The target was a nucleotidyl transferase of the AbiEii/AbiGii toxin family, from the Terrabacteria group.

Target sequence: ECLVGVPAAVAVPCMTIPWQIAQKLHAVTAVLEEPKVNDRAHDLVDLQLLEGLLLDADLMPTRSACIAIFEARAQHPWPPRVATLPHWPLIYAGALEGLDHLELARTVDAAAQAVQRFVARIDRATKR

Starting minibinder sequence: SKEAAEQIKARLEKFFEENNIPSIVRVRPHDGGWGLWVAVFEEHQEKMMKAFKRIVREWLEENQ

Predicted starting complex, target first:
């Protein structure tokens, strides 16, 4: 559950799947101060993949991670609005490379809608 | 490089397939280079880390 680089830069934090979802949701919905531009459209692909990996799993741990990360970062509130930016269609299309066989949203706008629904599912999670 | 990351990805996917581990492996830009995003359930993390380190070591030895 880790992003790792070249061997000399390999640091593999043991971020659980709930924590990865929370971090990506925060990153993809961040509004950055100019001149910085949010270019995390690939996280929309990642979030759809992570939702598929979870299937029917209990979302309570994911909800807890989301609340904790959004509170700790204190930049925008949970639950976030999933919006797209004008430069994202090309970034999103590139992120889909090699994934034609999967049931993923094919446009960035459809992906944002799918991720918005995932956010709602997470926010509705109750202890089981 | 991206090519190196793709080759390591393929080996790691083969490992997960052989061990029936549900997973996601994707090549992504990382800190000015290329890296792998790997997602597995917590129970597989140690196995994944050991396999990943072995695969990277083997790849480097083969391509030096």
């Amino acid at each position: 559950e880790c992003l790792v680089g070249v061997p000399a830069a390999v640091a593999v934090p043991c971020m659980t799947i709930p924590w990865q979802i929370a971090q990506k949701l925060h990153a993809v919905t961040a509004v950055l101060e100019e001149p910085k531009v949010n270019d995390r459209a690939h996280d929309l692909v990642d979030l759809q993949l992570l939702e598929g990996l979870l299937l029917d799993a209990d979302l309570m741990p994911t909800r807890s991670a989301c609340i904790a990360i959004f509170e700790a970062r204190a930049q925008h509130p949970w639950p976030p609005r999933v919006a797209t930016l004008p430069h994202w269609p090309l970034i999103y299309a590139g992120a889909l490379e090699g994934l034609d066989h999967l049931e993923l949203a094919r446009t960035v706008d459809a992906a944002a809608q799918a991720v918005q629904r995932f956010v709602a599912r997470i926010d509705r999670a109750t202890k089981r | 490089s991206k090519e190196a990351a793709e080759q390591i990805k393929a080996r790691l996917e083969k490992f997960f397939e052989e061990n029936n581990i549900p997973s996601i492996v994707r090549v992504r830009p990382h800190d000015g280079g290329w890296g792998l995003w790997v997602a597995v359930f917590e129970e597989h993390q140690e196995k994944m880390m050991k396999a990943f380190k072995r695969i990277v070591r083997e790849w480097l030895e083969e391509n030096q």

Every structure and every effect on binding described here came from computational prediction, and none was measured.

Step 1. On a quick pass, K2F seemed neutral for predicted binding. The substitution replaced a charged side chain in the binder's first helix with an aromatic ring. Neither the start nor the variant could be placed on the target with confidence, so there were no reliable contacts to compare. The start remained the running best.

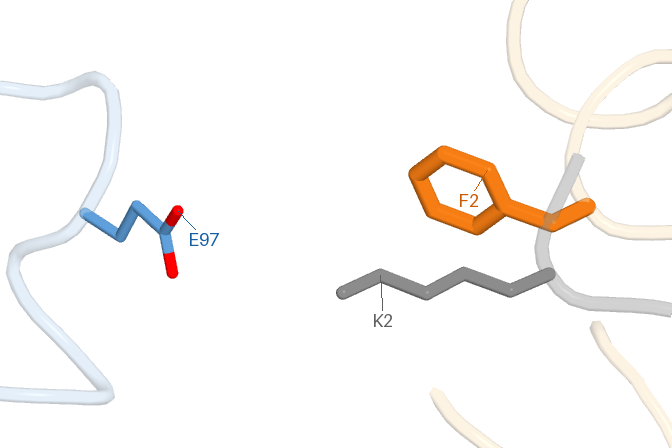
Close-up of K2F with target E97, showing the old side chain in gray, the new one in orange and the target residue in blue. Dashes in these pictures mark polar contacts in a single prediction; some don't hold up in repeat predictions, and the text doesn't count them.

Step 2. The computed outcome for V38L, F41W and F52K, compared with the running best, was a wash. Side chains grew larger at binder position 38 in the second strand and position 41 in a loop, while position 52 in the second helix became charged. The binder still had no well-defined placement, and the substitutions were dropped.

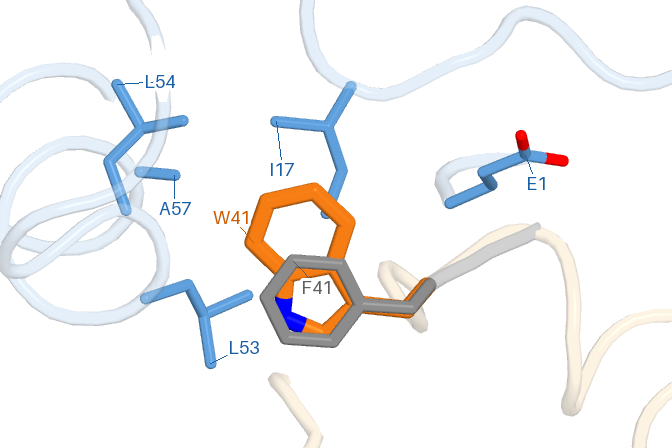
Close-up of F41W with target E1, I17, L53, L54 and A57.

Step 3. In the presence of A39L and E42Q, modelled binding appeared diminished. The pair added hydrophobic bulk to the second strand and removed a negative charge from the second helix. With the docking uncertain both before and after, no contact could account for the loss. Neither substitution was kept.

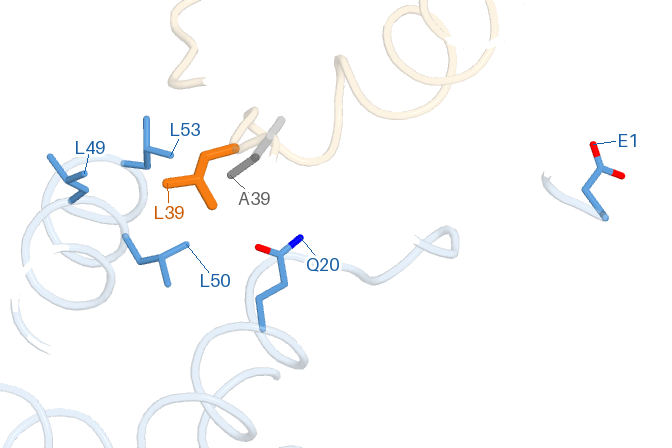
Close-up of A39L with target E1, Q20, L49, L50 and L53.

Step 4. Following L60R, predicted affinity increased over the running best. The binder now took up a defined position, in which R60, late in the second helix, grazed target L3 and V6. Such light contact hardly explained the gain. Arginine tolerates solvent better than leucine and may have suited the edge of an interface. The L60R design became the running best.

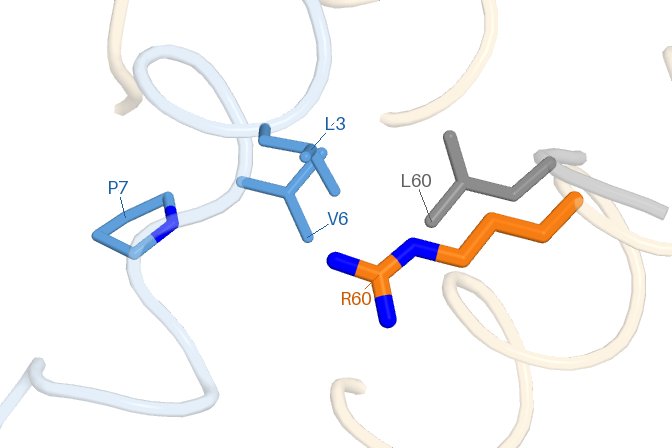
Close-up of L60R with target L3, V6 and P7.

Step 5. A first look at H30F suggested little change in predicted binding. In its binder loop, H30 had made no consistent contact, whereas F30 rested against target L3 and G5. Binder E42 also came up against target T16. The added contacts brought no evident advantage, and the running best stood.

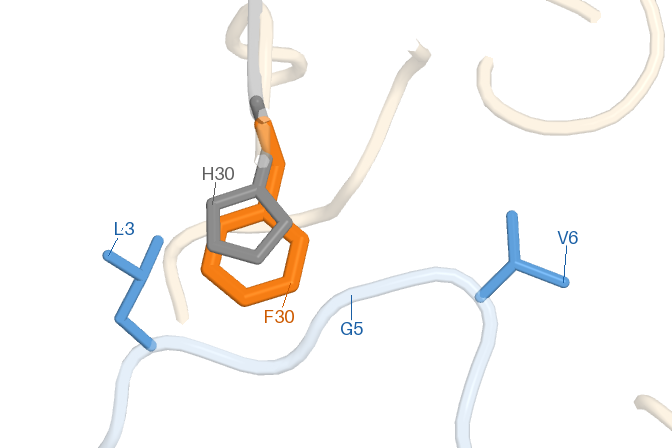
Close-up of H30F with target L3, G5 and V6.

Step 6. For A39V, F41R and F52E, the modelled result against the running best was a gain. Binder A39 had only brushed target I17, Q20, L50 and L53, while V39 packed against E1, I17, L50 and L53. Binder F41 had lain against target I17, L53 and L54, of which R41 retained L53. At binder position 52, contact shifted from target P7 to V4.

Valine favors strands, and its branched side chain plausibly filled the hydrophobic patch better than alanine did. The substitutions arrived together, however, so none could take the credit alone. All three joined L60R in the running best.

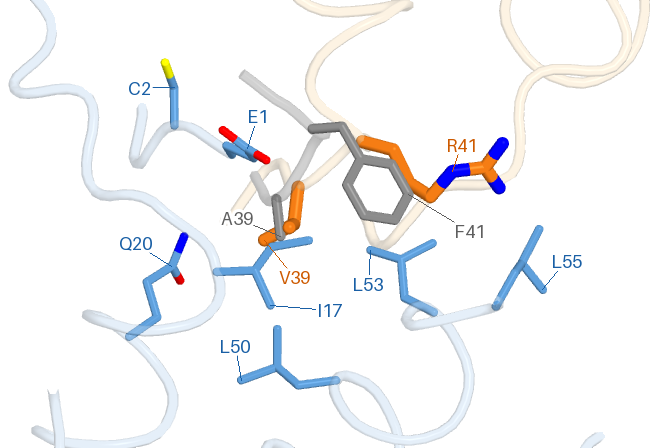
Close-up of A39V and F41R with target E1, C2, I17, Q20, L50, L53 and L55.

Step 7. With I24M and L36H present, predicted binding appeared greatly diminished. Binder I24, in the first strand, had nestled against target L49, L50 and L53. Binder L36, in the second, had packed against target V6 and shared a backbone hydrogen bond with V4. The variant no longer docked reliably. Flexible methionine may have fitted the leucines less well, or polar histidine may have unsettled the strand contact, but the two effects could not be separated. Both substitutions were discarded.

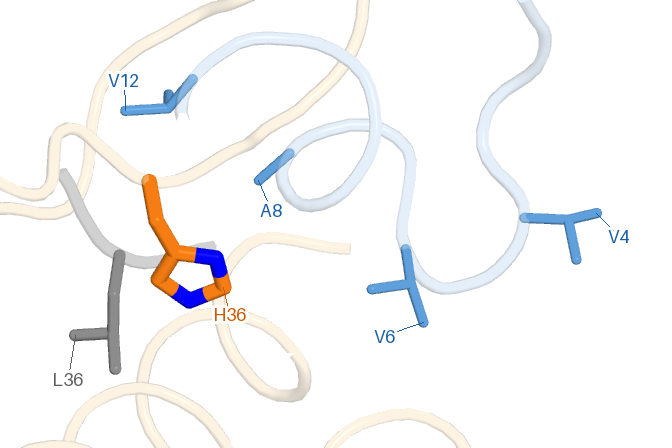
Close-up of L36H with target V4, V6, A8 and V12.

Step 8. After V40S and K53R, computed affinity fell far below that of the running best. Binder loop residue V40 had made glancing contact with target E1, I17 and L53, and binder K53, in the second helix, had no regular partner. Afterwards the binder's placement was uncertain. Losing a nonpolar side chain beside the hydrophobic patch was a possible cause, although V40S was not tested alone. The running best was unchanged.

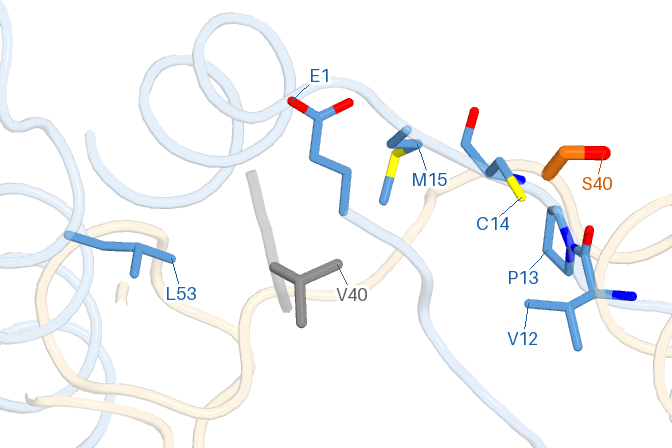
Close-up of V40S, overlaid on the earlier design's pose, with target E1, V12, P13, C14, M15 and L53.

Step 9. On a quick pass, W34D seemed to hurt predicted binding badly. Binder W34, in the second strand, had only skimmed target V6 and P7, yet with a small, charged aspartate there the design had no dependable binding position. Those marginal contacts did not explain so large a loss. The variant was set aside.

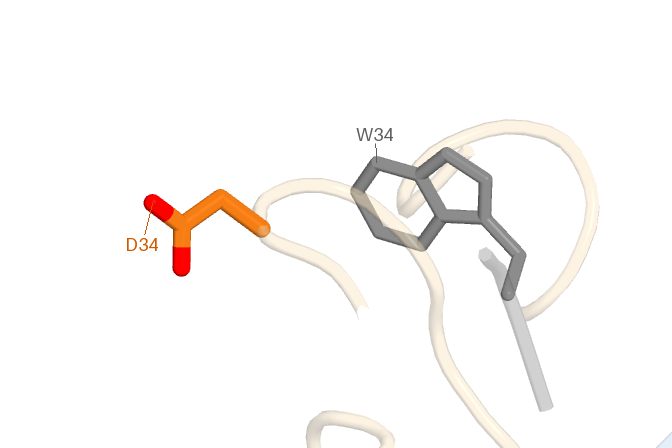
Close-up of W34D, overlaid on the earlier design's pose, with no target residue near enough to be drawn.

Step 10. The predicted outcome for W34D together with V56S, relative to the running best, was a large gain. Binder D34 gave up the tryptophan's light touch on target V6 and P7, and position 56 in the second helix made no persistent contact as either valine or serine. Elsewhere, binder V38 lost its backbone hydrogen bond with target C2, and binder V39 lost its contact with target E1.

These contact changes did not explain the improvement. Adding V56S had reversed the effect of W34D, perhaps by altering how the binder's helix and strands sat together, but what V56S would do alone remained unknown. Both substitutions were carried into the running best.

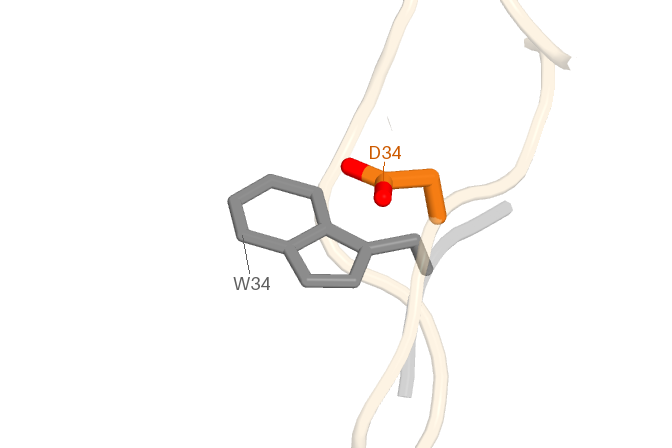
Close-up of W34D, with no target residue near enough to be drawn.

Step 11. In the presence of H30F and K50A, modelled binding appeared sharply reduced. Binder H30 had lightly touched target L3, and binder K50, in the second helix, had no lasting contact. The variant could not be docked with confidence, a change that these sparse contacts left unexplained. The pair was not kept.

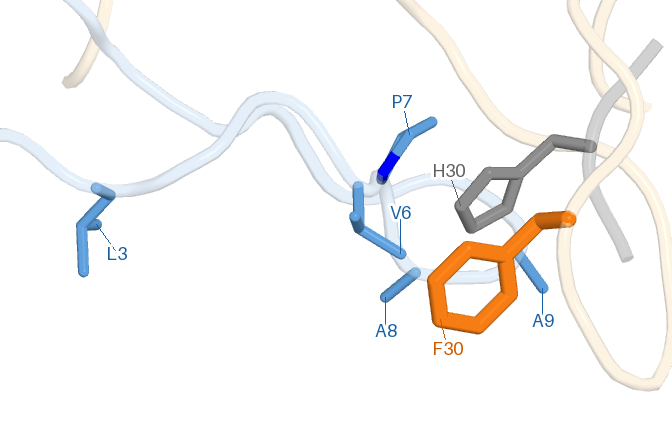
Close-up of H30F with target L3, V6, P7, A8 and A9.

Step 12. Following E52R, expected affinity held at about the level of the running best. Binder E52 had by now no stable contact, while the longer, positive R52 hydrogen-bonded to the backbone of target C2 and leaned on V4. In addition, binder H30 bonded to the backbone of target G5, binder L36 packed against target V6, and binder V38 recovered its backbone bond with target C2. Engaging the start of the target chain apparently added little, and E52 stayed.

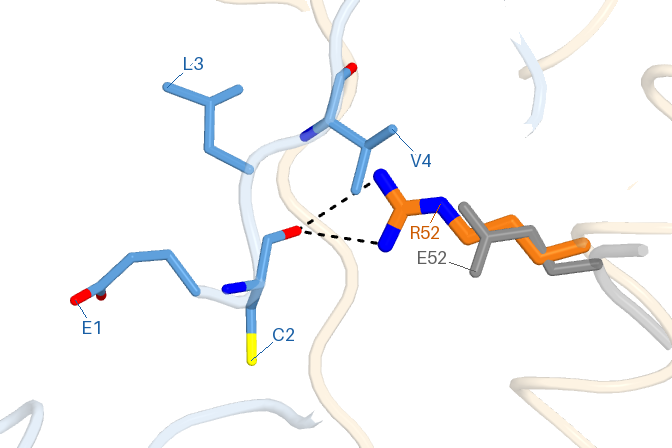
Close-up of E52R with target E1, C2, L3 and V4.

Step 13. At first look, E3R with H30F seemed neutral for computed binding. Binder position 3, in the first helix, had no steady partner with either charge, and F30 grazed target L3 much as H30 had. As in step 5, phenylalanine was tolerated in this loop without evident benefit. Neither substitution was carried forward.

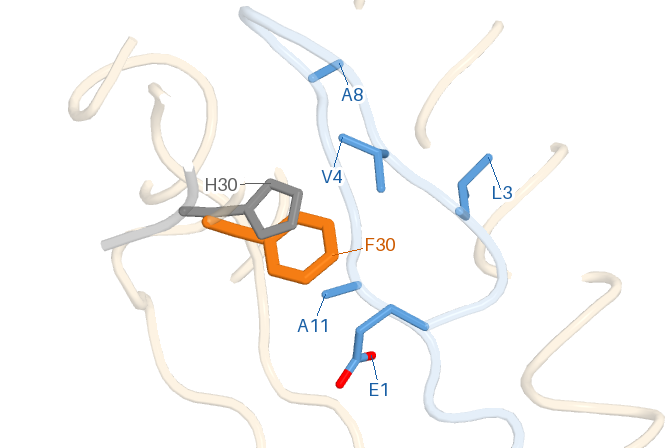
Close-up of H30F with target E1, L3, V4, A8 and A11.

Step 14. For K50A alone, the predicted result against the running best was a wash. Neither lysine nor alanine at this helical position engaged the target consistently. Since K50A was tolerated here and H30F in step 13, the loss in step 11 seemed to depend on their combination. The running best retained K50.

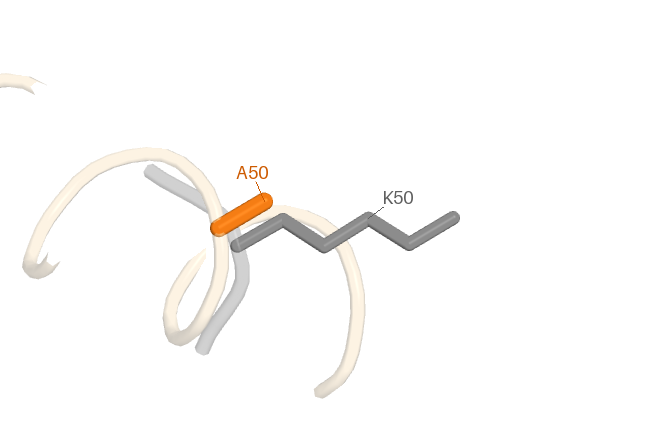
Close-up of K50A, with no target residue near enough to be drawn.

Step 15. With E6K in place, modelled binding appeared unaffected. This position in the binder's first helix made no sustained contact before or after the charge reversal. The backbone hydrogen bond between binder V38 and target C2 returned, again without a clear advantage. The substitution was dropped.

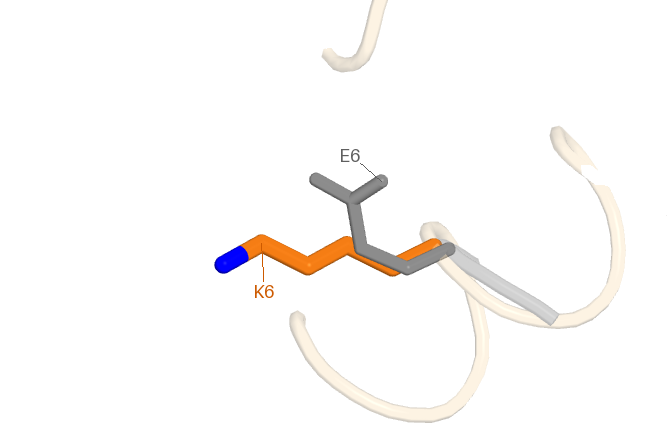
Close-up of E6K, with no target residue near enough to be drawn.

Step 16. After S23E and M48Q, predicted affinity decreased steeply from the running best. Binder loop residue S23 had brushed target L53, while M48, in the second helix, had no regular target contact. The variant lacked a reliable placement. Glutamate may have brought charge too near the hydrophobic patch, or glutamine may have disturbed the binder's own packing. Neither was tested separately, and neither was kept.

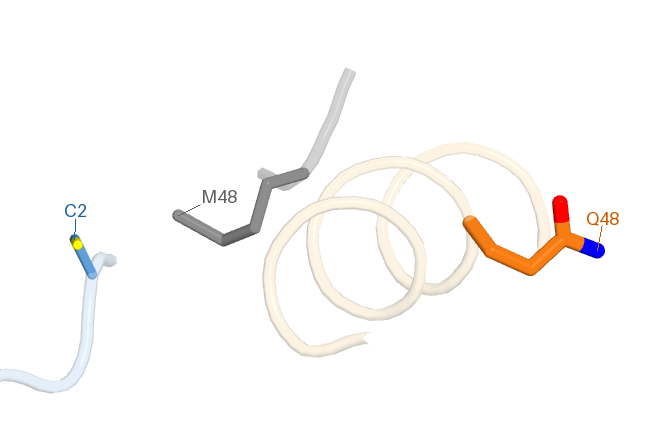
Close-up of M48Q, overlaid on the earlier design's pose, with target C2.

The overall best was the design from step 10, carrying W34D, A39V, F41R, F52E, V56S and L60R. It was predicted to bind far better than the start, and its interface was modelled with confidence.

Final sequence: SKEAAEQIKARLEKFFEENNIPSIVRVRPHDGGDGLWVVVREEHQEKMMKAEKRISREWREENQ

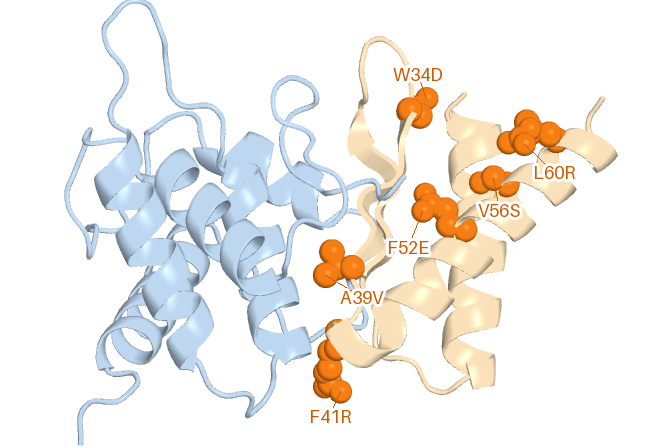
The whole final complex, with the target in pale blue, the binder in pale orange and the side chains that differ from the start as orange spheres.

The predictions favored a binder whose strands covered the target's helical patch of I17, L49, L50 and L53 with branched hydrophobic side chains. Binder I24 lay against L49, L50 and L53, and binder V39 against I17, L50 and L53. Position 37 held a large aromatic able to donate a hydrogen bond, with W37 bonding to target Q20 and packing against K24, D46 and L50.

Arginines supplied the other polar contacts. Binder R26 hydrogen-bonded to the backbone of target A95 and rested on L99, binder R28 formed a salt bridge with target D46 despite the like charge of K24 nearby, and binder R41 bonded to the backbone of target L53. R26, R28 and W37 were never varied, so their importance was inferred from the modelled structure alone.

The predictions also favored keeping binder D34 and S56 together, and disfavored W34D alone. They went strongly against variants that put polar or charged residues at binder positions 23, 36 or 40, though each of those carried a second substitution, and against pairing H30F with K50A. Charge reversals in the first helix brought no predicted gain, and neither did adding contacts with the target's first few residues once the binder had a defined position.